A glutamate lies among largely hydrophobic neighbors on a helix of SecB, a protein-export chaperone, here from Yersiniaceae. Around it, exposed strand edges offer backbone hydrogen bonds to an 84-residue minibinder.

Target sequence: MEFDLIDIEVKSLHLTKETQAKDKKPQYQLNLQSTMDFNKHDSRSFRLNVSTVMTGNNGFDLQVEQIFYFIFKKDVTLEKAQEIILAASTESIIYPYVRTYIVNLLTMSGFPQVHIPLMLFNK

Starting binder: EEEEEEEDDDDWFPFPYQQTITITITDDGEVVVTITVLLEDPGGEAGPLLTFRGRFPKLEDDDDDVLRLDYSEYLDFLRRLRRR

Predicted starting complex, target first:
């Protein structure tokens, strides 16, 4: 791996209890949106800003904003860095952390068991 | 008097990249994963929509909650972008 994950920050967390619809079967949607920033003062450092929203008829609404910090092992140009990052499919790196955080948070908060898939990213 | 640089969130600059992963789980256990990549500013063209489908086999013990995503279409998309 040409870069390392060095830190994870939870920037914000909003969890609210919602009325569960009794006439409908449980279903939900999990949405992860990632944007990328590079450090102005260290060309090896980049971060992914990950906004996660979970909604549905499962009795809660959840929004989490996390920042994943990475550092390249060697100096790289921005163009080469973009190529490396896209080819690495960084979602395969961050998703296990996001999943584990949400599963633990919901379990510790007393919400019903929610199935969030383990994903294997075959490249 | 020494000039101090203020350290703030302005130490970072955005790169033209946005990815969205949507996971929908239906009441019968179907899992739909869509992945969208945007490589240009918000006014540019959207990247391809990649859709993966799977099912949680809650009745089977061999594949508990594991979804395998085949990224060959995404890699083909990246290869096409590099040629433009």
């Amino acid at each position: 791996m040409e870069f390392d994950l060095i830190d994870i920050e939870v920037k914000s967390l909003h969890l609210t209890k919602e009325t569960q619809a009794k006439d409908k079967k449980p279903q939900y949607q999990l949405n992860l949106q990632s944007t990328m920033d590079f450090n102005k003062h260290d060309s090896r450092s980049f971060r992914l800003n990950v906004s996660t929203v979970m909604t549905g008829n499962n009795g809660f609404d959840l929004q989490v904003e996390q920042i994943f910090y990475f550092i390249f092992k060697k100096d790289v140009t921005l163009e080469k860095a973009q190529e490396i990052i896209l080819a690495a499919s960084t979602e395969s790196i961050i998703y296990p952390y996001v999943r584990t955080y949400i599963v633990n948070l919901l379990t510790m908060s007393g919400f019903p068991q929610v199935h969030i898939p383990l994903m294997l990213f075959n490249k | 008097e020494e000039e101090e640089e203020e350290e703030d969130d302005d130490d970072w600059f955005p790169f033209p990249y946005q990815q969205t992963i949507t996971i929908t789980i239906t009441d019968d256990g179907e899992v739909v994963v869509t992945i969208t990549v945007l490589l240009e500013d918000p006014g540019g063209e959207a990247g391809p929509l990649l859709t993966f489908r799977g099912r949680f086999p809650k009745l089977e013990d061999d594949d508990d909650d594991v979804l395998r995503l085949d990224y060959s279409e995404y890699l083909d998309f990246l290869r096409r972008l590099r040629r433009r």

Every structure and effect below comes from comparing computed models, and none is measured. All substitutions are in the binder, and each variant is built on and compared with the best design so far.

## Variant 1

What follows from D to G at position 10 and I to V at position 23?

Predicted affinity is about unchanged, so neither is kept. Loop residue 10 loses its backbone hydrogen bond to target K40. In strand 2, the shorter valine keeps the backbone pairing with target L30 and contact with P117, but no longer reaches Y95 or M119.

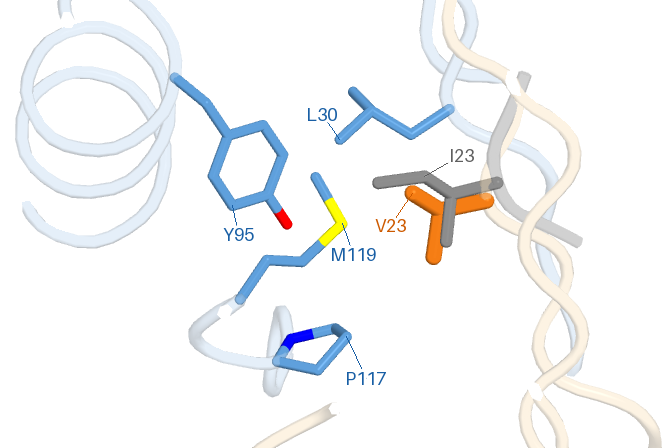
I to V at position 23 near target L30, Y95, P117 and M119, with the old side chain gray, the new one orange and the target blue. The close-ups each come from a single predicted structure, whose polar contacts are dashed; the description keeps to bonds found in a majority of the models.

## Variant 2

What if I to V at position 23 comes with Q to L at position 19?

Predicted affinity increases greatly, and this becomes the best design so far. Also in strand 2, L19 gives up glutamine's hydrogen bond to target E91 but rests against E91 and S34, retaining the backbone pairing. V23 behaves as before, and binder Y17 gains a hydrogen bond to target T90. Leucine may suit these greasy surroundings better, though neither substitution is tested alone.

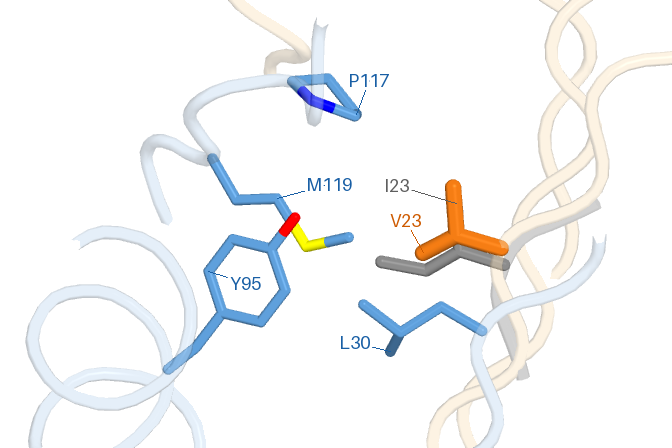
I to V at position 23, beside target L30, Y95, P117 and M119.

## Variant 3

How do P to R at position 14 and R to M at position 82 fare?

The predicted effect is neutral, and both are dropped. Where proline only grazed the target, arginine in strand 1 meets T35 and forms a salt bridge with D37. Helix residue 82 shifts from target E83 to L86. An exposed salt bridge may barely repay the water it displaces.

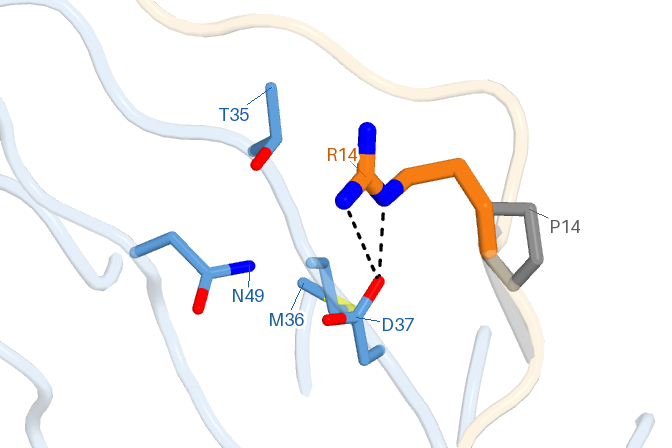
P to R at position 14, with target T35, M36, D37 and N49.

## Variant 4

Does the calculation favor D to G at position 11 with I to V at position 25?

It shows no real preference, so neither is retained. Loop residue G11 loses contact with target H41 but preserves the backbone bond to K40. V25 still pairs with and touches target Y28. The backbone may matter most at both positions.

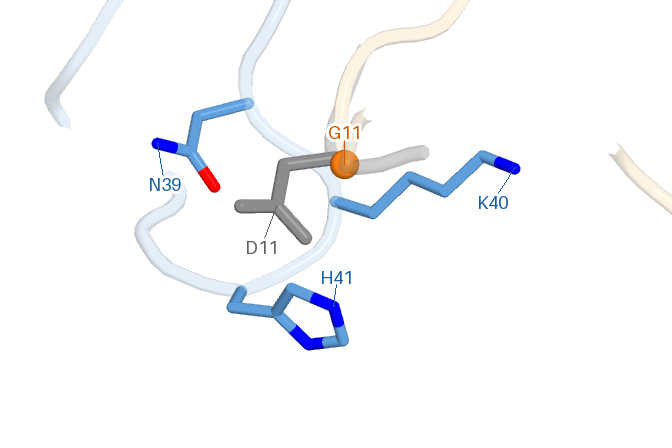
D to G at position 11, with target N39, K40 and H41.

## Variant 5

What comes of F to Y at position 15 and V to I at position 31?

Predicted affinity holds steady, and the pair is set aside. The loop's ring stays against target M36 and F38, trading contact with L86 for a hydrogen bond to Q82, perhaps an even exchange. Either side chain at strand position 31 only skims target P117.

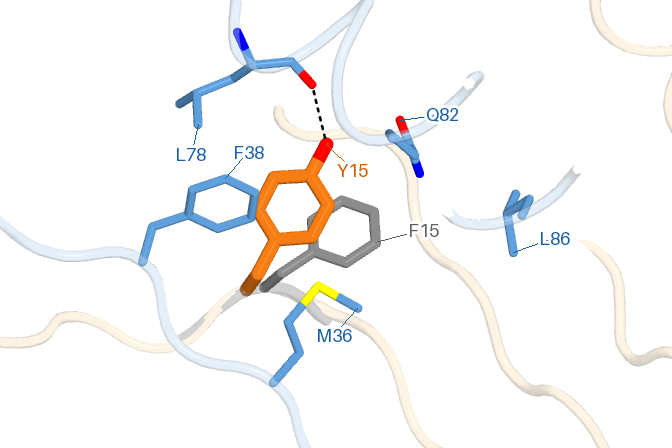
F to Y at position 15, among target M36, F38, L78, Q82 and L86.

## Variant 6

What happens with Y to M at position 17 and Y to N at position 71?

The predicted effect is negligible, and neither carries forward. In the loop, methionine preserves contact with target M36 and L86 but cannot replace the hydroxyl's bond to T90. Helix residue 71 lets go of target S89, E91, F121 and N122. Binder I21 and I35 now meet E91, possibly compensating.

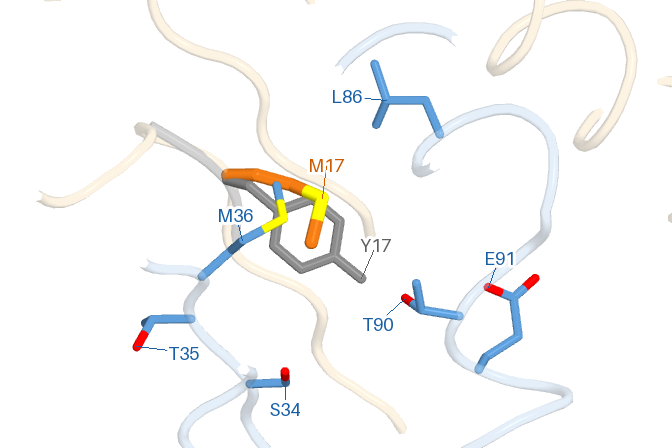
Y to M at position 17, with target S34, T35, M36, L86, T90 and E91.

## Variant 7

And Y to G at position 17 with V to F at position 66?

The calculation strongly disfavors this variant, which is discarded. Glycine abandons target M36, L86 and T90, while loop residue F66 touches target L120 but loses L118. Binder Y71 also loses its backbone bond to target N122. An emptied hydrophobic patch is a plausible cause, but the phenylalanine could contribute.

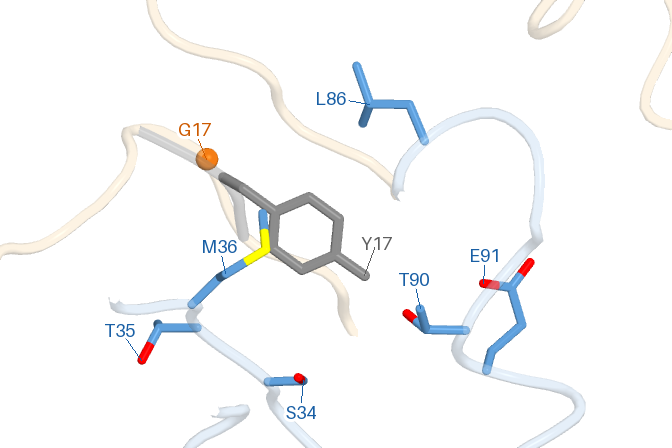
Y to G at position 17, with target S34, T35, M36, L86, T90 and E91.

## Variant 8

What is the effect of F to Y at position 13 and L to W at position 75?

Predicted affinity scarcely moves, so both are left behind. In strand 1, Y13 keeps its pairing with target F38 but loses L78. On the helix, tryptophan still touches target K123, adds S89 and hydrogen-bonds to the N122 backbone. Gains and losses may cancel.

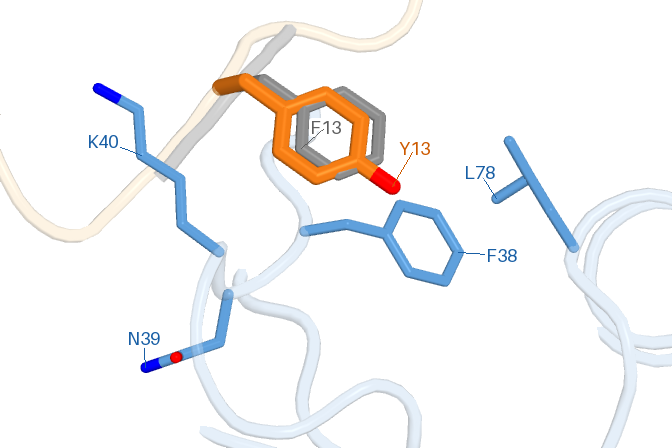
F to Y at position 13, near target F38, N39, K40 and L78.

## Variant 9

Do D to I at position 9 and D to Q at position 61 change anything?

The calculation is indifferent, and neither is adopted. These loop substitutions remove residue 9's salt bridge to target R47 and residue 61's faint contact with H115. Binder D8 forms a salt bridge with target K40, suggesting that the acidic loop has alternatives.

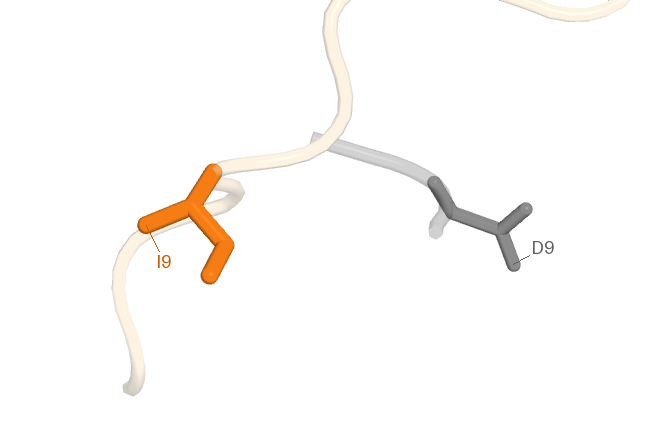
D to I at position 9, with the old binder overlaid on the new pose and no target residue near enough to draw.

## Variant 10

How does P to K at position 14 combine with V to Y at position 33?

Predicted affinity decreases, and the pair is rejected. Lysine, like proline, only brushes target M36 and D37. In strand 3, tyrosine largely loses valine's contact with target M119, and binder T22 and T24 part from target Q29. The ring may be too bulky here, although its effect is not isolated.

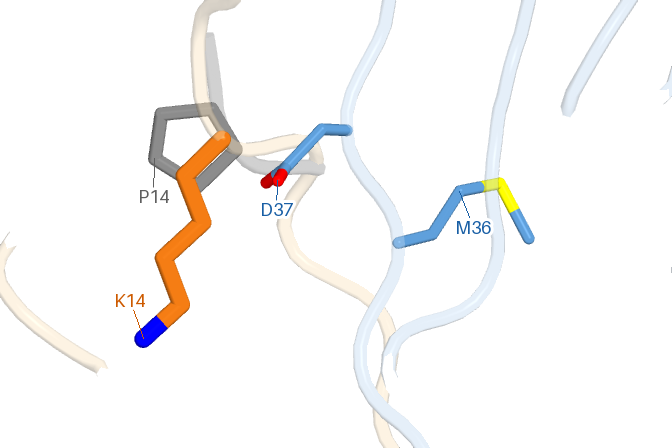
P to K at position 14, beside target M36 and D37.

## Variant 11

What about F to Y at position 15 with Y to W at position 17?

The predicted effect is neutral, so neither stays. Both residues lose target L86 but hold M36. Tryptophan also gives up the bond to T90 and settles against target S34, T35 and L48, suggesting that a large side chain can sit here in different ways.

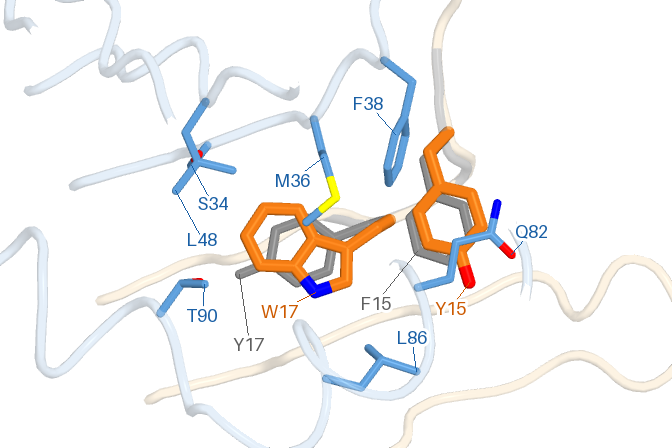
Y to W at position 17 and F to Y at position 15, with target S34, M36, F38, L48, Q82, L86 and T90.

## Variant 12

Where do D to E at position 11 and I to L at position 35 lead?

The predicted effect is negative, and both are dropped. Glutamate loses target H41, as glycine did in the neutral variant 4. In strand 3, leucine leaves target F121 for E91, and binder Y71 loses its backbone bond to target N122. Looser contact with the target's terminal strand may be responsible.

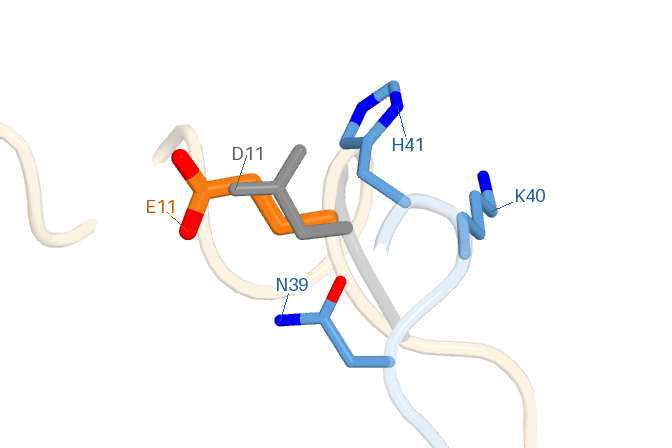
D to E at position 11, with target N39, K40 and H41.

## Variant 13

What results from V to P at position 66 and R to L at position 79?

The calculation favors this variant, making it the best design so far. Proline adds target M119 to valine's contacts with L118 and L120. On the helix, leucine meets target L86 and A87, where arginine made no lasting contact. Binder P16 and S72 gain backbone bonds to target Q82 and N122, while binder D65 loses one to L118. A stiffer loop, added hydrophobic burial or both could explain the gain.

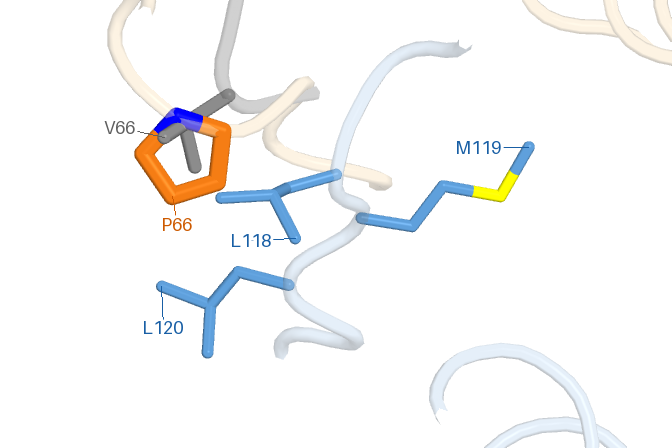
V to P at position 66, against target L118, M119 and L120.

## Variant 14

How do F to M at position 13 and R to L at position 82 compare?

Predicted affinity is essentially level, and neither is kept. Methionine retains the backbone pairing with target F38 but, of the ring's side-chain contacts, keeps only K40. Leucine loses arginine's hydrogen bond to target Q82 while lying against Q82, E83 and L86, which may offset the losses.

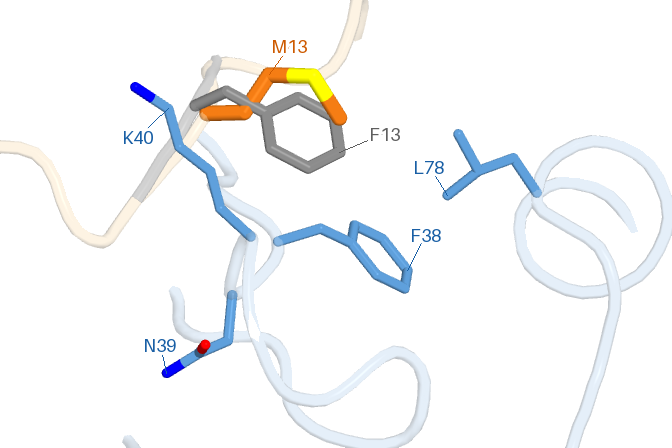
F to M at position 13, near target F38, N39, K40 and L78.

## Variant 15

What do D to A at position 27 and L to F at position 39 do?

Predicted affinity decreases, so these loop substitutions are discarded. Alanine makes closer contact with target Q27, and phenylalanine adds Q82 to leucine's contact with L86. However, binder L79 loses target L86, and binder P16 its bond to Q82. Crowding by the ring is one possible reading.

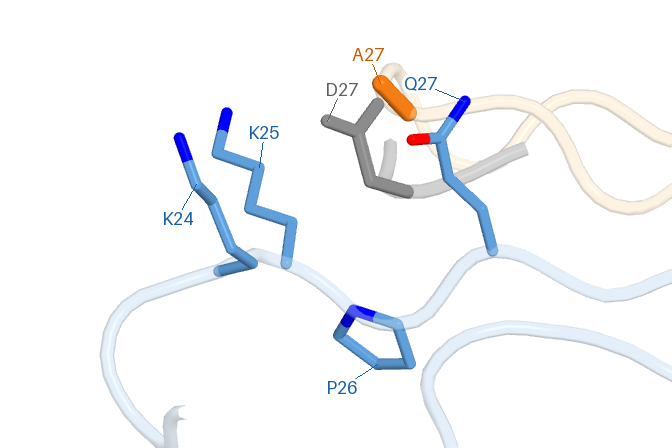
D to A at position 27, beside target K24, K25, P26 and Q27.

## Variant 16

What if P to R at position 14 is paired with L to V at position 75?

The calculation disfavors the pair, and it is not retained. Arginine again forms a salt bridge with target D37, and valine, like leucine, touches K123. Elsewhere, binder P16 and L39 lose target Q82 and L86, respectively. Similar losses occur in the neutral variant 14, so the contacts leave this result unexplained.

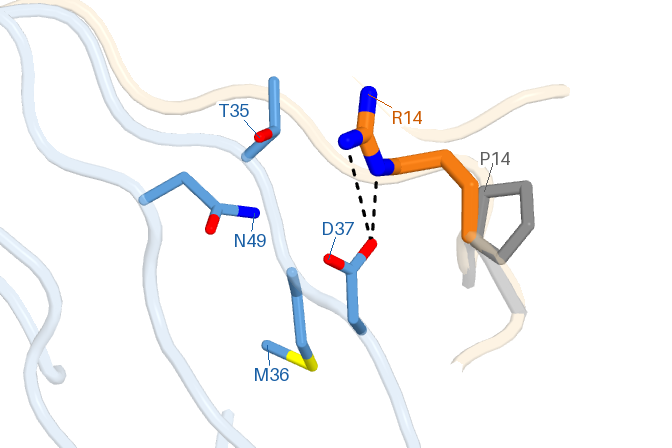
P to R at position 14, with target T35, M36, D37 and N49.

## Variant 17

How does the binder respond to Q to T at position 18 and Y to I at position 71?

The predicted effect is negative, and neither carries forward. In strand 2, threonine reaches target Q33, where glutamine made only glancing contacts. Isoleucine keeps target F121 and adds K123 but loses E91, while binder S72 releases target N122 and K123. Since asparagine at 71 is tolerated in variant 6, losing tyrosine may not be the whole explanation.

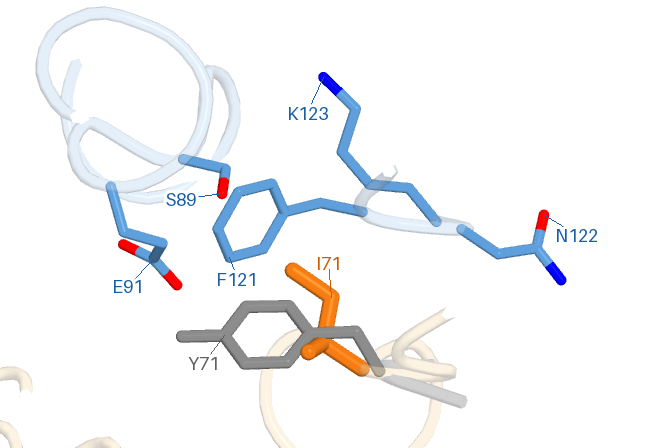
Y to I at position 71, with target S89, E91, F121, N122 and K123.

## Variant 18

What follows from Y to F at position 17 and L to Q at position 69?

Predicted affinity decreases sharply, and the pair is rejected. Phenylalanine keeps target M36 but loses L86 and T90. In strand 5, glutamine forfeits leucine's contacts with target M119 and F121 and its backbone bonds to L120 and N122. Tryptophan at 17 also loses L86 and T90 without evident cost, so suspicion falls on the polar residue at 69, though it is never tested alone.

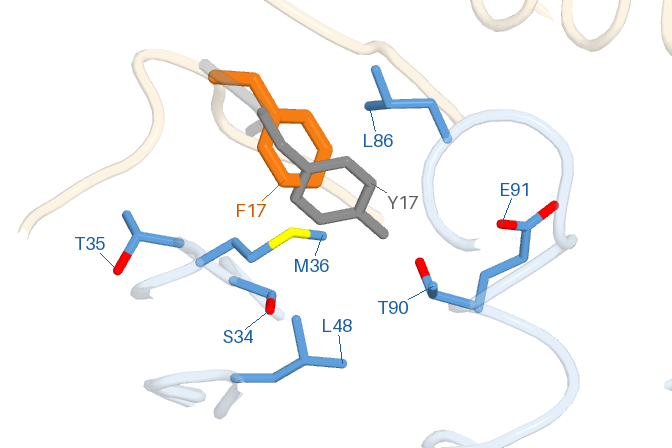
Y to F at position 17, with target S34, T35, M36, L48, L86, T90 and E91.

## What this target wants

The overall best is variant 13, strongly favored over the start by the calculation. It carries Q to L at position 19, I to V at position 23, V to P at position 66 and R to L at position 79.

Final binder: EEEEEEEDDDDWFPFPYQLTITVTITDDGEVVVTITVLLEDPGGEAGPLLTFRGRFPKLEDDDDDPLRLDYSEYLDFLLRLRRR

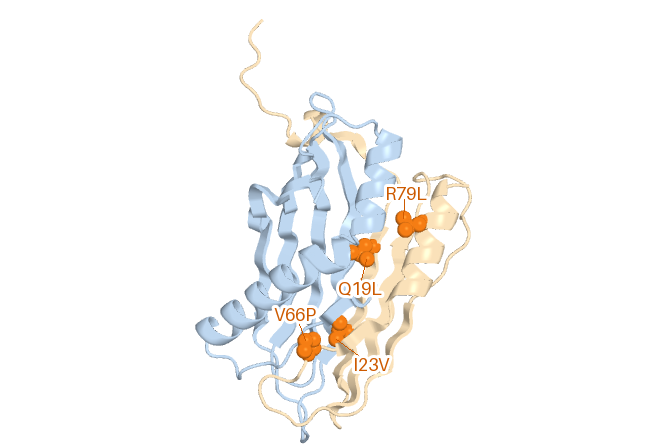
The final complex, with the target pale blue, the binder pale orange and side chains that differ from the start as orange spheres.

The predictions favor backbone pairing along both target edges: binder residues 11 to 25 against the stretch from K40 to Y28, and 67 to 72 against L118 to N122. Binder W12 makes broad contact around target F38 and R47, though it is never varied.

Between these edges, the models favor hydrophobic side chains of fitting size. Leucine at 19 with valine at 23, and proline at 66 with leucine at 79, are each favored as pairs. Position 17 appears to need bulk against target M36, position 15 accepts either phenylalanine or tyrosine, and V33, I35 and L69 cover target M119 and F121.

The predictions caution against glycine at 17, a polar residue at 69, new rings at 33, 39 or 66, and leucine at 35, although each appears only alongside another substitution. Variants that add peripheral salt bridges or hydrogen bonds alone show no predicted advantage.